# Designing a minibinder for Legionella coenzyme PQQ synthesis protein D

This site poses a mixed chemical problem: a binder must satisfy the backbone hydrogen bonds of an exposed strand while covering a surface where aromatic and aliphatic side chains lie among charged ones. The target was coenzyme PQQ synthesis protein D from Legionella. All structures and outcomes here are model predictions, untested by experiment.

Target sequence: MELSFLECTIRKHPEVCTTLIDNELVVMGPDDNIYYRINASGIKIWDFLEAPCTIKDVINYIASYYGVEQHCVFEDVQAFLVCLLEKKSYVMFLAKLTSNK

Starting binder, 82 residues: QKKYPPISETEVAEVEYPENADWEPKEDNVEEFELENEDGYTATAYYRPSDKRLILKPDDPGVSEATANSLTIEFLKIILKQ

Folding the sequences together gives this model.
């Protein structure tokens, strides 16, 4: 993981539709036809993404939540976030806003 | 050995909506479900578990996207709760 990726700021996409079914979260983007489910552990990450945070912040949060060191959760949290980022309707990078307004 | 539960995100369904009222499934491995949402709208879902393909056929083909999504949620309640 390059340091610049861990410092990227992300947030869940504000238009993602979710519903809770049997303790799992079903997620679908506004322009998407694919429904995904996020298990209970993933919901903890999802809820953390309500506010902007860095990828490193998510790793620190999950490690603290389960009482483990960051290296223990690093790969699993990173893989989860990369999957959500690749599904452009679920999690978004907060790029710098342009000053053209 | 991990000291925490698995963290996962998995595909459940990729949804298609036929616009043709005459459309019918031609495939052998499609499971059929009858759906009704809280507002009383109804649909038939044709689902292939092997690749998560869902064809949602609302009984009223003019339903809104929100209504179609609510019917898809009723389908997901069936397969995820069982």
């Amino acid at each position: 993981m390059e340091l610049s990726f861990l410092e990227c700021t992300i947030r869940k996409h504000p238009e993602v539709c979710t519903t809770l079914i049997d303790n799992e979260l079903v997620v679908m983007g506004p322009d998407d036809n694919i429904y995904y489910r996020i298990n209970a552990s993933g919901i903890k990450i999802w809820d953390f993404l309500e506010a902007p945070c860095t990828i490193k912040d998510v790793i620190n949060y999950i490690a603290s939540y389960y009482g483990v060191e960051q290296h223990c959760v690093f790969e699993d949290v990173q893989a989860f976030l990369v999957c959500l980022l690749e599904k452009k309707s679920y999690v978004m990078f907060l790029a710098k806003l342009t000053s053209n307004k | 050995q991990k000291k925490y539960p698995p963290i996962s995100e998995t595909e459940v369904a990729e949804v298609e909506y036929p616009e043709n009222a005459d459309w019918e499934p031609k495939e052998d491995n499609v499971e059929e479900f009858e759906l009704e949402n809280e507002d009383g709208y109804t649909a038939t879902a044709y689902y292939r578990p092997s690749d998560k393909r869902l064809i949602l056929k609302p009984d009223d083909p003019g339903v809104s996207e929100a209504t179609a999504n609510s019917l898809t949620i009723e389908f997901l309640k069936i397969i995820l709760k069982q």

The binder presented an N-terminal loop, a strand and a C-terminal helix to the site. Each trial made substitutions in the reference, the best design up to that point, and was compared with it.

## Trial 1: T72N, L76M

T72N and L76M left predicted binding essentially unchanged. Both helix positions still lay against target Y35, suggesting that this ring tolerates some variety in its neighbors. The starting design remained the reference.

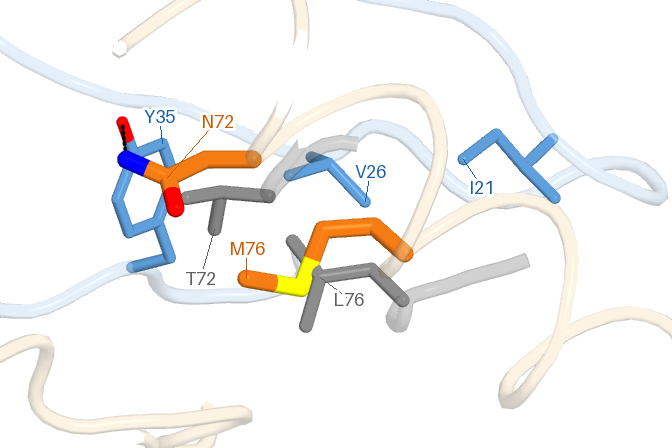
T72N and L76M near target I21, V26 and Y35, with old side chains gray, new ones orange and target residues blue. The close-ups each come from a single predicted structure, whose polar contacts are dashed; only those that persist from model to model count as bonds in the text.

## Trial 2: I7P, T72I

I7P with T72I improved predicted binding and became the reference. In the loop, proline kept isoleucine's contacts with target S41, I45 and F80 and added D76 and V77; its ring may hold the backbone in a favorable shape. In the helix, I72 offered target Y35 a more hydrophobic partner. Binder K2 lost its salt bridge to target D76, and neither substitution could be credited alone.

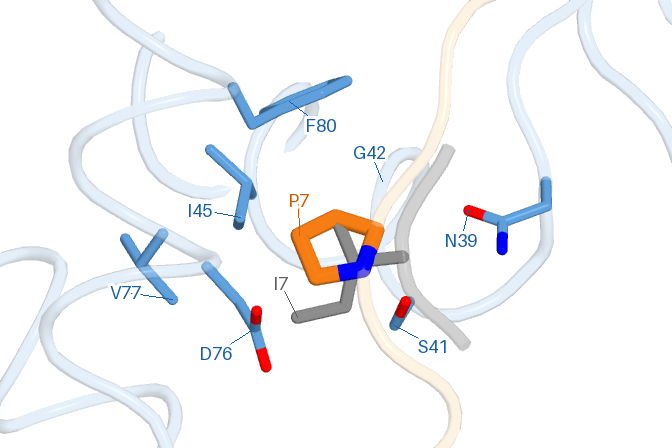
I7P among target S41, I45, D76, V77 and F80.

## Trial 3: P7A, E14D, L80Q

P7A, E14D and L80Q were predicted to destabilize the complex greatly. Alanine lost target I45, D76 and V77, making poorer filling a plausible cause. In the strand, D14 still met target I34, while Q80 in the helix kept target I21 and R37 and added a hydrogen bond to the I21 backbone.

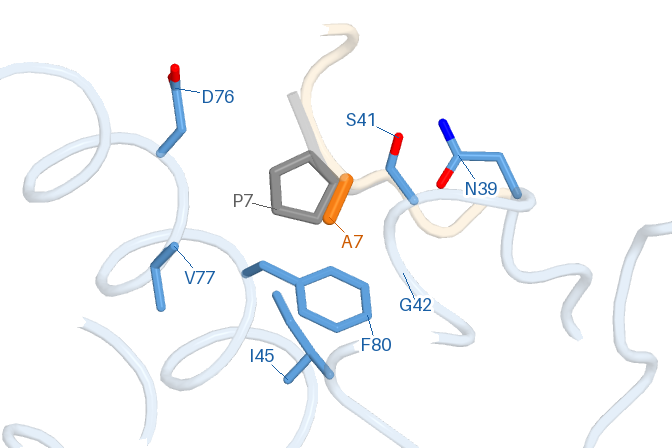
P7A beside target S41, I45 and F80.

## Trial 4: P7H, T10V, K81N

Predicted binding fell sharply with P7H, T10V and K81N. Histidine only grazed target N39 and F80, perhaps fitting poorly where proline had sat. Strand position 10 lost its backbone hydrogen bond to target R37, and the helix end traded contact with target I21 for a faint touch on D22.

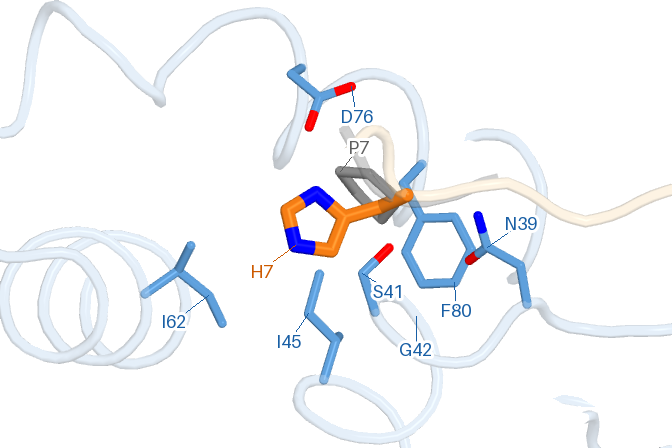
P7H near target N39, S41 and F80.

## Trial 5: P7K, V15T, K81P

P7K, V15T and K81P made a far poorer predicted binder, with no reliable placement on the target. Lysine may have been ill suited to the hydrophobic patch at target I45 and F80. Threonine also added polarity where valine had covered target Y35, and proline could have disturbed the helix end.

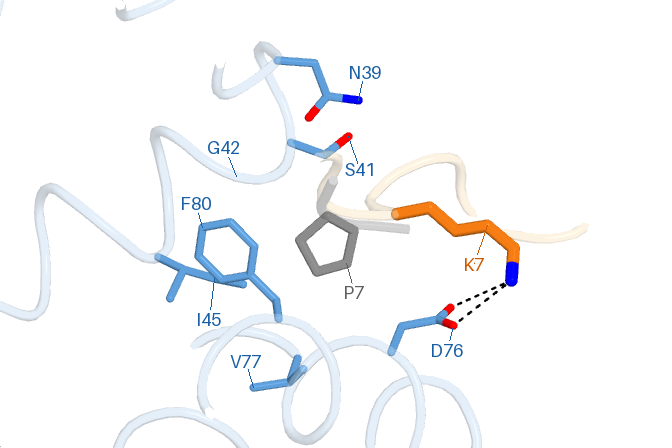
P7K with target S41, I45, D76 and F80.

## Trial 6: S8D, V15E, I72F

Combining S8D, V15E and I72F was predicted to be very harmful and left the binding geometry uncertain. Loop residue S8 had hydrogen-bonded to target N39 through both backbone and side chain, while V15 and I72 had touched target Y35. Added charge or bulk could have disrupted either region.

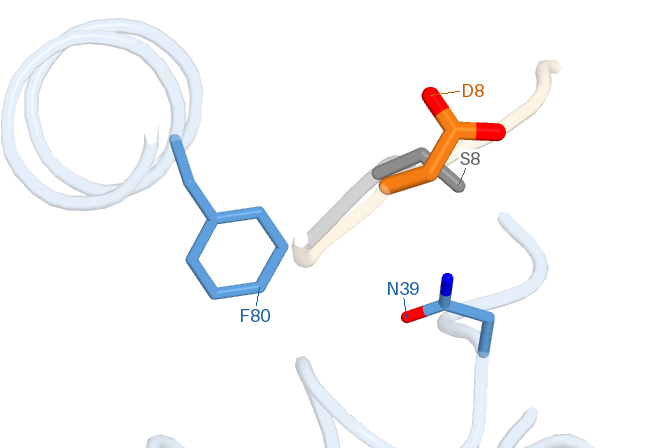
S8D near target N39 and F80.

## Trial 7: P7V, E9R, V15E

P7V, E9R and V15E greatly reduced predicted binding, and no dependable arrangement emerged. Strand residue E9 had formed a salt bridge with target K87, which arginine might instead repel. Losing the proline and placing a carboxylate beside target Y35 were other possible causes.

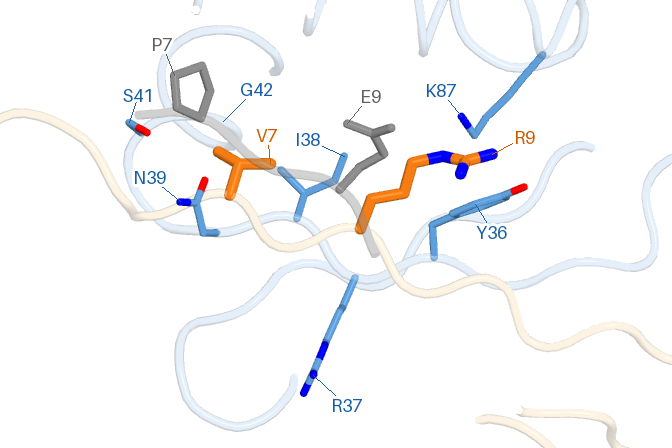
P7V and E9R, overlaid on the reference pose, near target Y36, S41 and K87.

## Trial 8: E9A, A13R

The strand substitutions E9A and A13R yielded a much poorer predicted binder that could not be positioned with confidence. Alanine was probably too short to replace glutamate's contacts with target Y36, F80 and K87. Arginine may have crowded position 13, whose backbone had paired with target Y35.

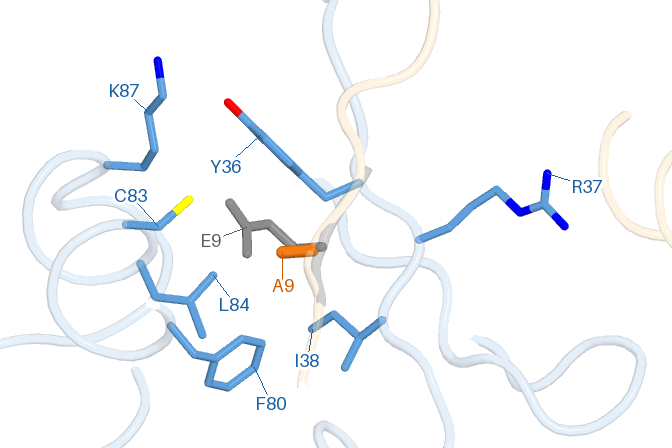
E9A facing target Y36, F80, L84 and K87.

## Trial 9: K2F, I73P

K2F and I73P were predicted to be harmful. Phenylalanine met target V73, giving up lysine's contacts with target Y65 and Y66, including a hydrogen bond. Proline lost target T19 and, lacking an amide hydrogen, may have distorted the helix. Binder Y4 and P6 also lost hydrogen bonds.

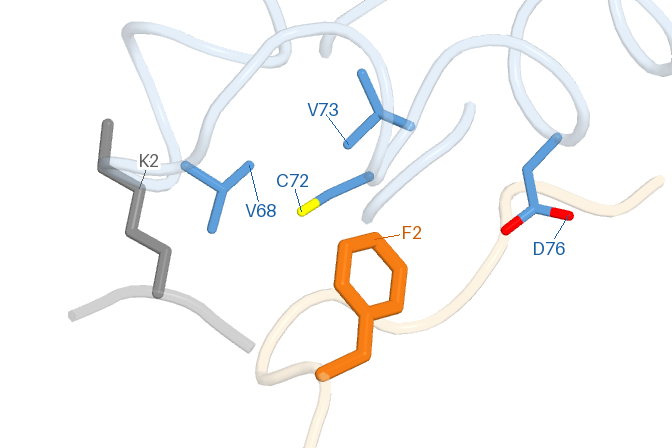
K2F near target C72, V73 and D76, with the reference binder overlaid on the new pose.

## Trial 10: K2E, K81M

K2E together with K81M was predicted to be harmless, and the reference stayed. Glutamate made no lasting contact with the target, while methionine preserved the contact with target I21. The interactions of binder K2 therefore appeared dispensable.

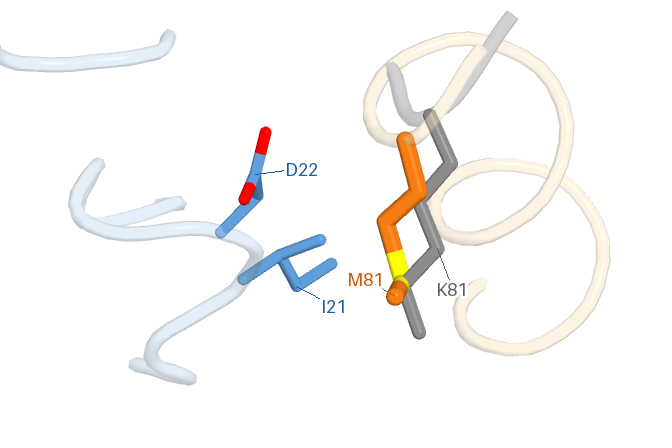
K81M beside target I21 and D22.

## Trial 11: V12L, L80I

V12L and L80I produced a better predicted binder, which became the reference. Leucine kept the backbone pairing with target Y35 and the contacts with Y36 and R37, and also reached V26, plausibly burying more nonpolar surface. I80 stayed against target I21 but lost R37 in this model. The two contributions were not separated.

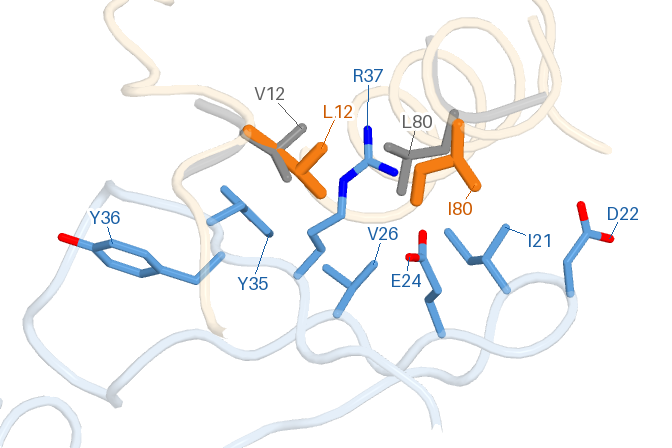
V12L and L80I around target I21, V26, Y36 and R37.

## Trial 12: L12F, K77H, I79K

Predicted binding was greatly reduced by L12F, K77H and I79K. F12 retained all of leucine's target partners, H77 still met target I21, and position 79 had no persistent target contact in either form. These contacts did not explain the loss; crowding by phenylalanine or poorer helix stability were possibilities.

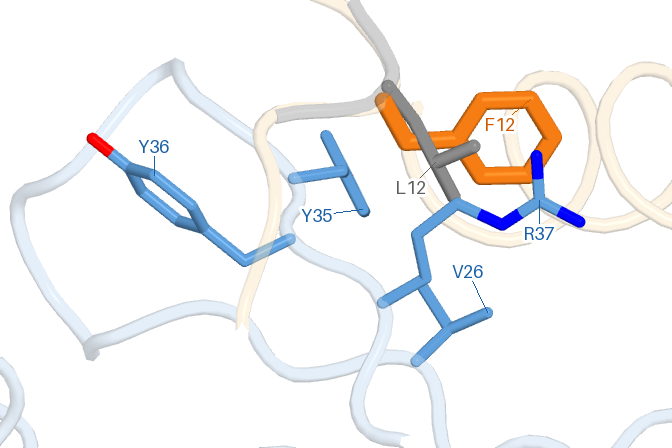
L12F against target V26, Y35, Y36 and R37.

## Trial 13: E9L, N69D

With E9L and N69D, predicted binding was about unchanged, so the reference stood. Leucine gave up the salt bridge but touched target L84 and K87 as well as Y36, I38 and F80. In the helix, D69 lost asparagine's hydrogen bond to target Y35. Gains and losses may have canceled, but position 9 apparently did not require a charge.

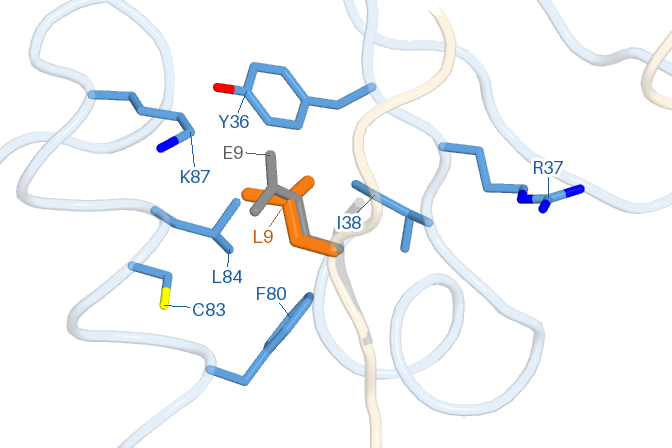
E9L among target Y36, I38, F80, L84 and K87.

## Trial 14: P5L, E9M, N69H

P5L, E9M and N69H were predicted to stabilize the complex and were carried forward. Methionine gave up the salt bridge but lay against target Y36, I38, F80, C83, L84, K87 and Y90, suggesting that a long, flexible, nonpolar chain suited this pocket. H69 kept the hydrogen bond to target Y35 and added side-chain packing. In the loop, L5 retained target S41 but lost Y66. No variant isolated any of the three.

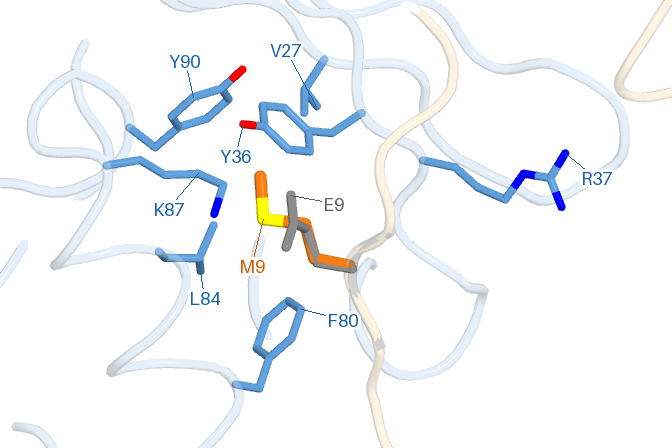
E9M with target Y36, F80, L84, K87 and Y90.

## Trial 15: E11D, A13E, I80M

E11D, A13E and I80M gave a far poorer predicted binder. The shorter D11 lost target I34 and only brushed Y36, which may have weakened the strand's hold. E13 preserved the backbone pairing with target Y35, and M80 kept target I21 while exchanging R37, which I80 touched in this reference, for V26.

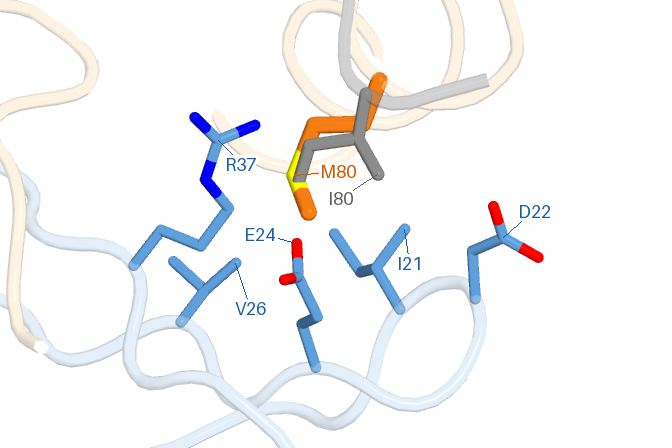
I80M near target I21, V26 and R37.

## Trial 16: E11N, L12E

E11N and L12E reduced predicted binding. N11 still contacted target I34 and Y36. E12 gained a salt bridge to target R37 but lost V26 and Y36, suggesting that an ion pair was poor compensation for hydrophobic burial here.

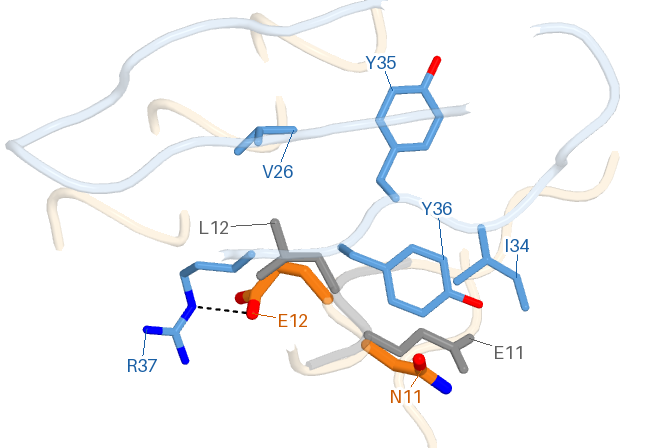
E11N and L12E beside target V26, I34, Y36 and R37.

## What the predictions favor

The best design came from trial 14 and carried P5L, I7P, E9M, V12L, N69H, T72I and L80I. It was a far better predicted binder than the start, with a confidently modelled interface.

Final sequence: QKKYLPPSMTELAEVEYPENADWEPKEDNVEEFELENEDGYTATAYYRPSDKRLILKPDDPGVSEATAHSLIIEFLKIIIKQ

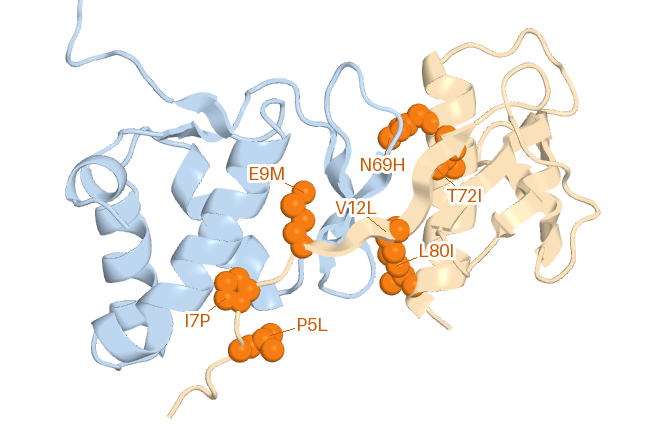
The final complex, with the target pale blue, the binder pale orange and side chains that differ from the start as orange spheres.

The predictions favored backbone pairing between binder positions 8–15 and target N33, Y35, R37 and N39, surrounded by well-fitted nonpolar side chains. Because substitutions came in groups, individual preferences remain inferences.

In the binder's loop and strand, the favored choices were proline at 7 against target I45 and F80, methionine at 9 between target Y36, F80 and L84, and leucine at 12 reaching target V26. The best design also kept S8 hydrogen-bonded to target N39 and E11 lying over target I34. In the helix, the predictions favored a hydrogen-bonding ring at 69 and aliphatic residues at 72 and 76 around target Y35, with isoleucine at 80 on target I21. Binder positions 2 and 81 tolerated some change.

The predictions argued against replacing binder P7, placing alanine or arginine at 9, shortening E11 to aspartate, enlarging or charging L12, making V15 polar, or putting proline in the helix. At positions 9 and 12, they favored hydrophobic coverage over the available salt bridges.